Scientist: The target is the cytochrome c biogenesis ATP-binding export protein CcmA from Sutterellaceae: MNQDSDHQKAPAASLRAEGITCVRGERCLYEGLCFEAEPGAVLRLAGPNGAGKTTLMRIVAGLLTPTEGKIFWGGRDTKELGGDFRADLLYIGHLNGVKEELTCLENLRTNATLFGREASREACLDALKQVGLRGFEEEPVRFLSQGQHRRASLSRLYLSEDIPLWILDEPFTALDVKGVASLCRLIERHAASGGITLMTTHQESGLSTPGYRELDVSDFSPARRRARTNPEVTHA

The starting minibinder is: SFREEVEEALEDYGFDYAISEDTGNVFIFDIYDDDDDDDEEESEEEWAAAFPDLLERVYLILQAHDEEEQ

In silico complex, binder last:
């Protein structure tokens, strides 16, 4: 029954960064950083290594408190949302979060169960196939290559299409051509359903979605921000 | 229950979590939330050290509940 006026489908949430300043040690990576990502957005963080791309992903995920500024999810401050925000979020950073003594299938099913996601054997086997681990499902992760560890971690995405915010640190690096194509289709499907993806990658090709945008975080460095504010002076 | 045992494991490992009261779905896990001044490097390292062991404990809980269904 979808017609109760007080009970409606939750609208797809937007992600907004407002005035983010990040100082690491004595270095200011950026200040006054702002962006919005509406439902369906795929936002690629760009900029040179060391510009703060991973740091910004951690700030958005709530793993790092920015020096100044706020992150809003569905118009609400993520610090006030707390666990409600984290329930809407899937973060795949550079650490794989797998138990090496468990098999790929055990890791995936247990992880999916822990996070309240689809955990049927059939769904898990399909997810592992999508990342190129068919035939390795029952192998303890400790016997696999580091690339296969990463693929085991990435398989979670194929069980997480209903999680509205994805934050993905270099998700394509360990995948072969078929795996990259599969993940692109998955990200595109997630976006078509109103999901938001925030990611880093040094590949520009492969994604075909109207919500694709780039954010060069170095545009908000103190020097670049001052130059952008007065562009005619800097062009002389 | 399975849910109660998982929540106990999360608490034992120091994870912060939430569960949707409407659906019972979605666990939220964050090890840094007990200190707003926490460095991201310290929080991520604590998470990386604890999460695989949490996962193994949840695996054992899952296996125990599968055996009860037999």
């Amino acid at each position: 029954m979808n017609q109760d006026s007080d009970h409606q489908k939750a609208p797809a949430a937007s992600l907004r960064a407002e005035g983010i300043t990040c100082v690491r040690g004595e270095r200011c990576l950026y200040e006054g950083l702002c962006f919005e990502a509406e439902p369906g957005a795929v936002l690629r963080l760009a900029g040179p290594n060391g510009a703060g791309k991973t740091t910004l992903m951690r700030i958005v995920a709530g793993l790092l408190t920015p020096t100044e500024g706020k992150i809003f999810w569905g118009g609400r401050d993520t610090k006030e949302l707390g666990g409600d925000f984290r329930a809407d979020l899937l973060y795949i950073g550079h650490l794989n979060g797998v138990k090496e003594e468990l098999t790929c299938l055990e890791n995936l099913r247990t992880n999916a169960t822990l996070f309240g996601r689809e955990a049927s054997r059939e769904a898990c086997l399909d997810a592992l196939k999508q990342v190129g681990l068919r035939g390795f499902e029952e192998e303890p992760v400790r016997f696999l290559s580091q690339g296969q560890h990463r693929r085991a971690s990435l398989s979670r995405l194929y069980l997480s299409e209903d999680i509205p915010l994805w934050i993905l640190d270099e998700p394509f690096t360990a995948l072969d051509v078929k795996g990259v194509a599969s993940l692109c289709r998955l990200i595109e499907r997630h976006a078509a359903s109103g999901g938001i993806t925030l990611m880093t990658t040094h590949q520009e090709s492969g994604l075909s979605t109207p919500g694709y945008r780039e954010l060069d975080v170095s545009d908000f460095s103190p020097a670049r921000r001052r130059a952008r504010t007065n562009p005619e002076v800097t062009h002389a | 229950s399975f849910r109660e045992e998982v929540e106990e494991a999360l608490e034992d490992y120091g994870f912060d979590y939430a569960i949707s009261e409407d659906t019972g779905n979605v666990f939220i896990f964050d090890i840094y939330d007990d200190d707003d001044d926490d460095d991201e490097e310290e929080s991520e390292e604590e998470w990386a050290a604890a999460f695989p062991d949490l996962l193994e404990r949840v695996y054992l809980i899952l296996q125990a509940h599968d055996e009860e269904e037999q």

Colleague: All structures and binding effects here are computed, not measured.

Scientist: What does I28Q/E44D do? Binder loop residue Ile28 has no lasting contact, while helical Glu44 pairs with target Arg58 and touches Leu95.

Colleague: It is predicted to be tolerated, without gain, so the starting design remains the current lead. Gln28 grazes target Arg86. The shorter Asp44 keeps both partners and hydrogen-bonds to target His94.

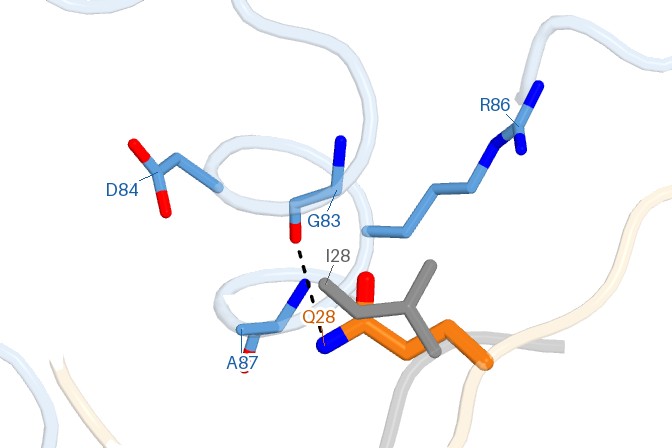
I28Q near target Arg86, with old side chains gray, new ones orange and target residues blue. Each close-up shows one of several predicted models, with close polar atoms joined by dashes; the description keeps to bonds found in a majority of the models.

Scientist: And I28A/L55K? Leu55, in the binder's second helix, rests against target Thr110 and Asn111.

Colleague: That is predicted to impair binding severely. No reliable complex emerges. Burying lysine's charge near target Lys99 may be costly.

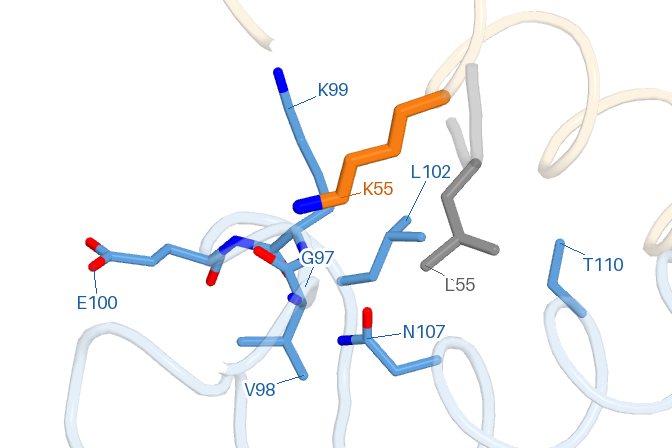
L55K with target Val98, Lys99 and Thr110.

Scientist: What about F2S/L54W/Y59H? Phe2, in the first helix, touches target Thr113. Leu54 brushes Leu114, and Tyr59 covers Leu102, Glu106 and Thr110, hydrogen-bonding to the glutamate.

Colleague: Affinity is expected to fall sharply, and the binder's placement becomes uncertain. Lost aromatic surface or crowding by tryptophan could be responsible.

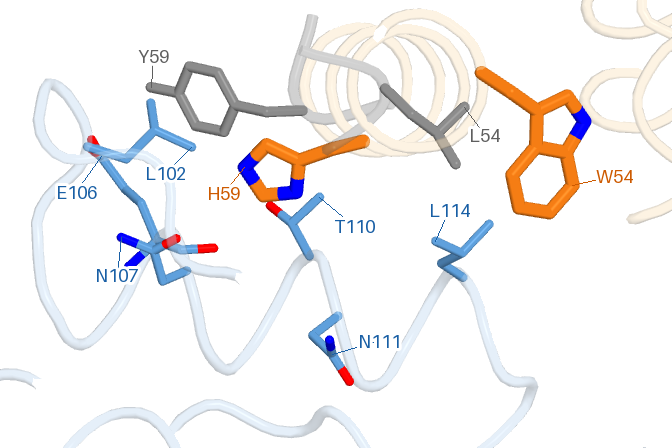
Y59H and L54W with target Leu102, Glu106 and Leu114.

Scientist: How does D22R/D36N fare? Neither loop aspartate holds onto the target.

Colleague: It is predicted to improve binding and becomes the current lead. Arg22 reaches target Pro11, while Asn36 stays free. Reducing the binder's heavy negative charge may help, though neither swap is isolated.

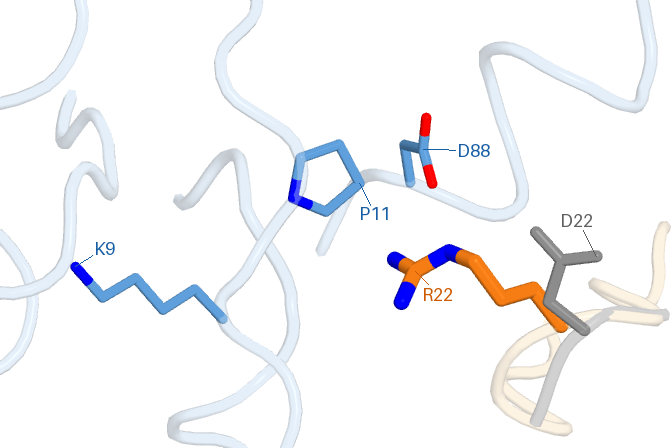
D22R with target Lys9, Pro11 and Asp88.

Scientist: Consider F27D/D38S/E44L. Loop residue Phe27 lies against target Leu63, Arg86 and Leu89, Asp38 skims Arg24, and Glu44 now engages His94 and Leu95.

Colleague: This variant is predicted to be damaging. The binder repositions, Asp27 pairs with target Arg86, Ser38 is unengaged, and Leu44 meets Arg58. The new salt bridge apparently cannot offset the lost hydrophobic contacts and His94 hydrogen bond.

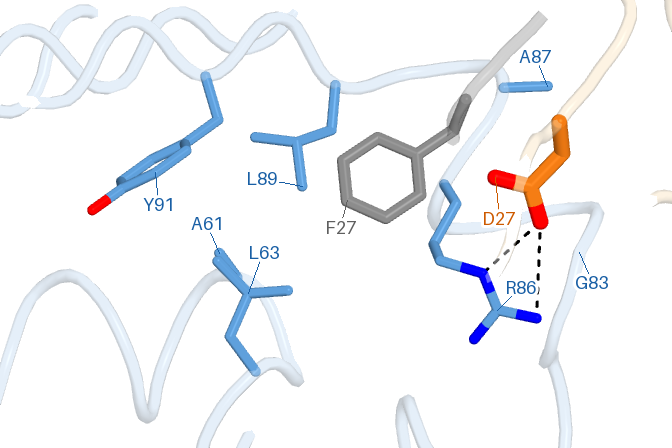
F27D with target Leu63, Arg86 and Leu89.

Scientist: And F29E/L54K/Y59D? Phe29 leans on target Arg86, Leu54 on Leu114, and Tyr59 on Leu102, Glu106 and Thr110.

Colleague: It is expected to reduce affinity drastically, leaving no dependable binding arrangement. Charges replace nonpolar surface, and Asp59 would probably repel target Glu106.

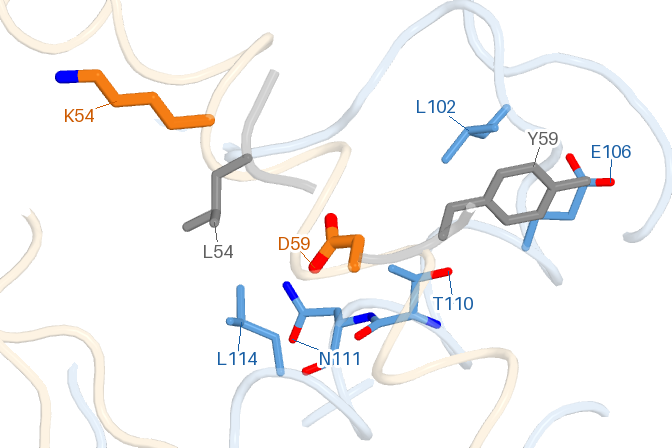
Y59D and L54K with target Glu106, Thr110 and Leu114.

Scientist: What of D38E/L55K? Asp38 skims target Arg24, and Leu55 nestles among Val98, Thr110 and Asn111.

Colleague: Binding is predicted to suffer greatly, again without a credible complex. Both Lys55 variants behave alike, suggesting this site needs a nonpolar side chain.

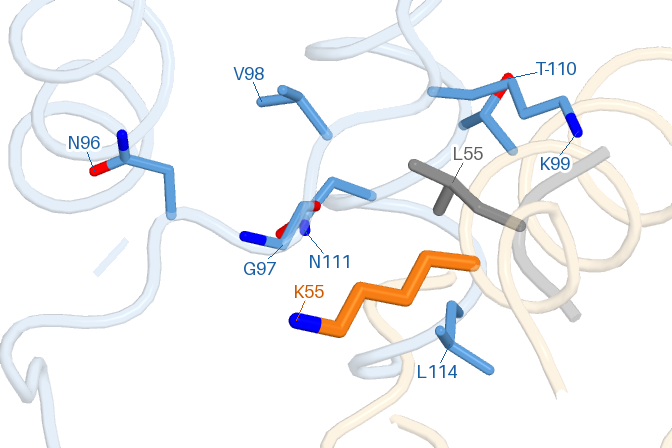
L55K with target Val98, Thr110 and Asn111.

Scientist: How about F2L/N36V/F51Y? Phe2 touches target Thr113, Asn36 is free, and helical Phe51 sits against Gly97, Leu114 and Phe115.

Colleague: It is predicted to impair binding. Leu2 hardly reaches target Thr113, and Val36 remains free. Tyr51 hydrogen-bonds to Asn111 but loses Phe115, so a hydroxyl may suit this greasy patch poorly.

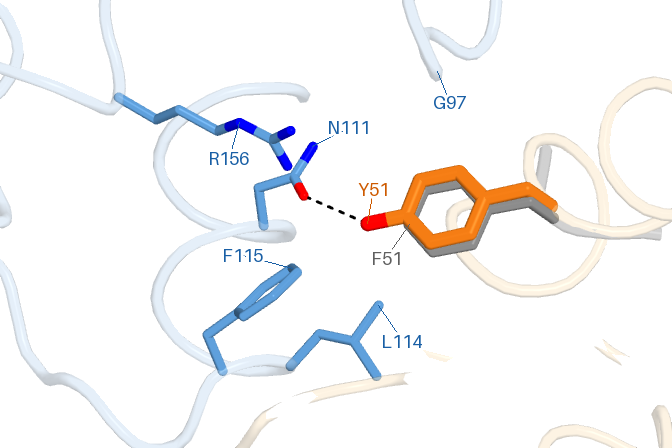
F51Y with target Asn111, Leu114 and Phe115.

Scientist: And F27T/F51W/L55A? Phe27 contacts target Leu63, Arg86 and Leu89, while Phe51 and Leu55 cover the patch from Gly97 and Val98 to Leu114.

Colleague: That is predicted to be highly damaging, with no trustworthy docking. Tryptophan may overfill its site while alanine leaves a gap, but the swaps can't be separated.

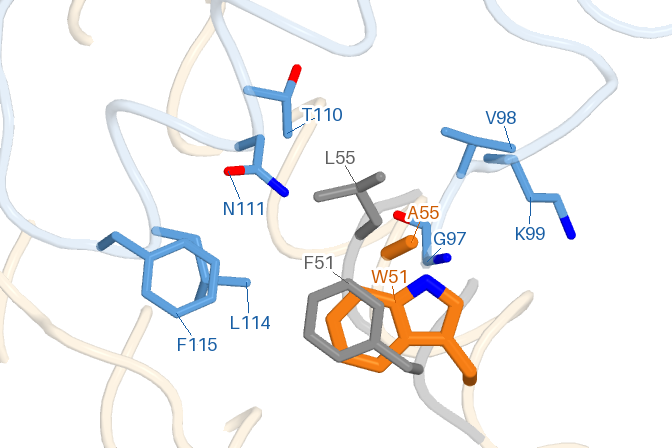
F51W and L55A with target Gly97, Val98 and Leu114.

Scientist: What about I28Q/E44D/D66E? Ile28 now touches target Leu114 and Phe115, Glu44 engages His94 and Leu95, and helical Asp66 pairs with Arg109.

Colleague: This is expected to enhance affinity, making it the current lead. Asp44 adds a salt bridge to target Arg58, Glu66 keeps Arg109, and Gln28 grazes Arg86. Binder residues 20–22 gain hydrogen bonds to target Asp84. I28Q/E44D was neutral earlier, but before D22R/D36N, so Glu66 cannot take sole credit.

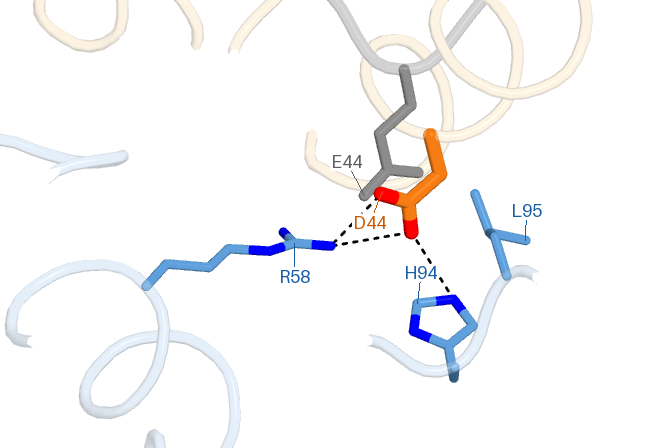
E44D with target Arg58, His94 and Leu95.

Scientist: And D44V/Y59W/Q63R? Asp44 holds target Arg58, His94 and Leu95, Tyr59 hydrogen-bonds to Glu106, and Gln63 has no regular partner.

Colleague: Weaker binding is predicted. Val44 only brushes target Leu63, Trp59 keeps the packing without the hydrogen bond, and Arg63 is unengaged. Binder Glu40 also releases target Thr55 and Arg58, so lost polar pairing is a plausible cause.

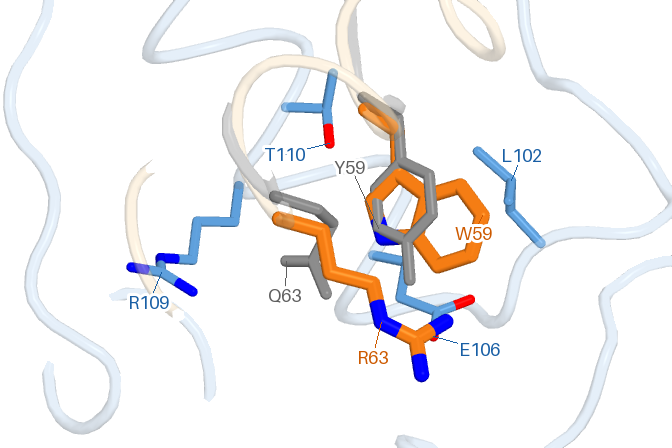
Y59W and Q63R with target Leu102, Glu106 and Arg109.

Scientist: What does A48W/E66I do? Helical Ala48 lightly touches target Leu95, and Glu66 pairs with Arg109.

Colleague: It is expected to reduce affinity. Trp48 presses against target Leu95, but Ile66 loses the salt bridge. The binder moves, breaking polar bonds from its Glu40 and Asp44, perhaps to accommodate the large ring.

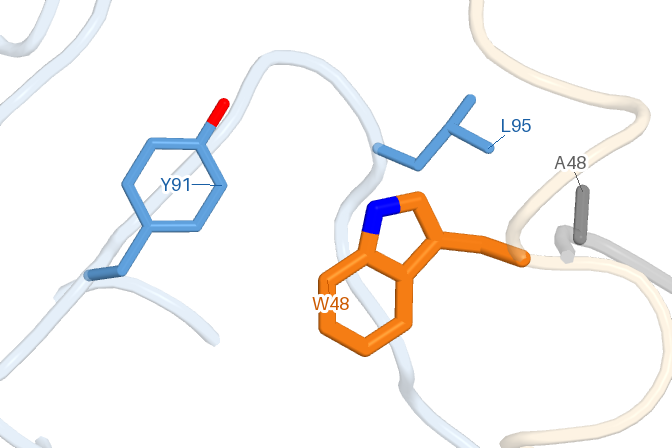
A48W with target Tyr91 and Leu95.

Scientist: And R22D/Q28V? Arg22 now hydrogen-bonds to target Asp84 and pairs with Asp88, while Gln28 grazes Arg86.

Colleague: The pair is predicted to be damaging. Val28 gains target Leu114 and Phe115, but Asp22 disengages and its neighbours release Asp84. The target's aspartates likely repel another acid.

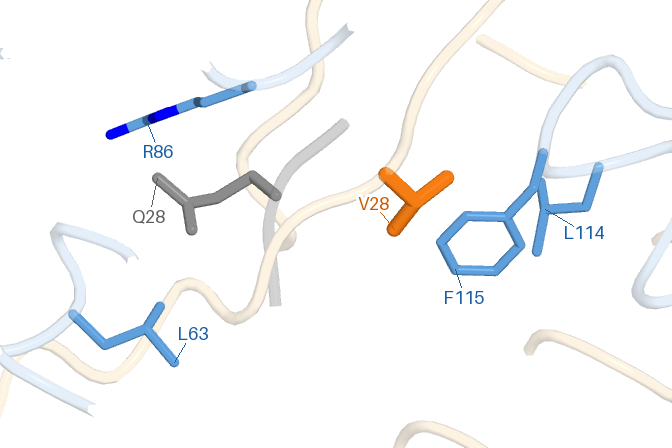
Q28V with target Arg86, Leu114 and Phe115.

Scientist: How does S20R/D38E fare? Loop residue Ser20 hydrogen-bonds to target Asp84, and Asp38 skims Arg24.

Colleague: It is predicted to impair binding. Arg20 pairs with target Asp84 and touches Ala87, while Glu38 is free. The binder settles differently, and its Glu21 and Arg22 lose their Asp84 bonds, suggesting the small serine fits better.

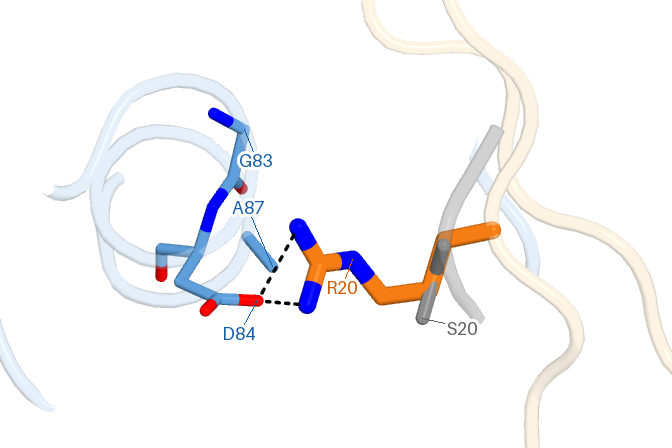
S20R with target Gly83, Asp84 and Ala87.

Scientist: What about R22K/D38F? Arg22 holds target Asp84 and Asp88, and Asp38 still skims Arg24.

Colleague: That is predicted to be tolerated, leaving the current lead in place. Lys22 keeps the Asp88 salt bridge and its backbone bond to Asp84, so either positive residue seems to serve. Phe38 meets target Leu64 without evident benefit.

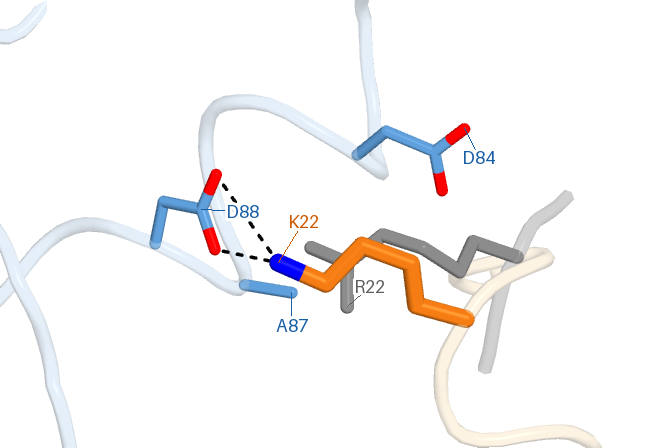
R22K with target Asp84 and Asp88.

Scientist: And I19V/F27A/L62I? Ile19 brushes target Gly83, Phe27 now only grazes Arg86 and Phe115, and helical Leu62 touches Thr113.

Colleague: It is predicted to be advantageous and becomes the current lead. Val19 still brushes target Gly83, Ala27 tucks against Gly83, Arg86 and Ala87, and Ile62 adds Thr110. Binder Gln28 gains target Leu89, and Asp30 gains Leu63. Removing an underused ring may let the loop settle closer, though no swap is isolated.

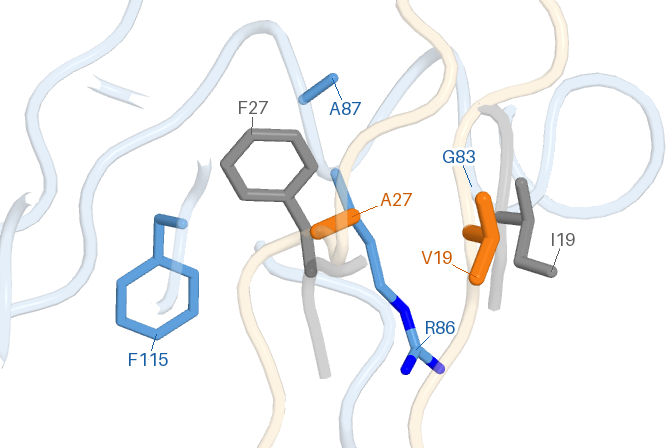
F27A and I19V with target Gly83, Arg86 and Ala87.

Scientist: Which design is best overall?

Colleague: That one, predicted to bind far better than the start, with a confidently modelled interface. It carries I19V/D22R/F27A/I28Q/D36N/E44D/L62I/D66E: SFREEVEEALEDYGFDYAVSERTGNVAQFDIYDDDNDDDEEESDEEWAAAFPDLLERVYLIIQAHEEEEQ

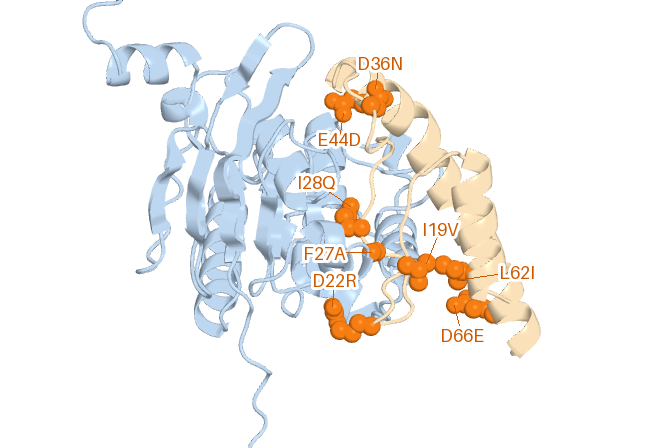
The final complex, target pale blue and binder pale orange, with changed side chains as orange spheres.

Scientist: So what does this target want?

Colleague: The predictions favor a hydrophobic helical face, with binder Trp47, Phe51, Leu55, Val58, Tyr59 and Ile62 covering target Leu95, Gly97, Leu102, Thr110, Thr113 and Leu114. Acids surround it: binder Glu40 and Asp44 for target Arg58, Asp53 and Glu56 for Lys99, and Glu66 for Arg109. In the binder's loop, they favor serine at 20 and a positive residue at 22, facing target Asp84 and Asp88, with alanine fitting at 27.

They disfavor charges at binder positions 54, 55 and 59, replacing Phe51 or Tyr59, losing the acids at 44 and 66, and bulk at 20 or 48. Because swaps came in groups, these individual preferences remain inferences.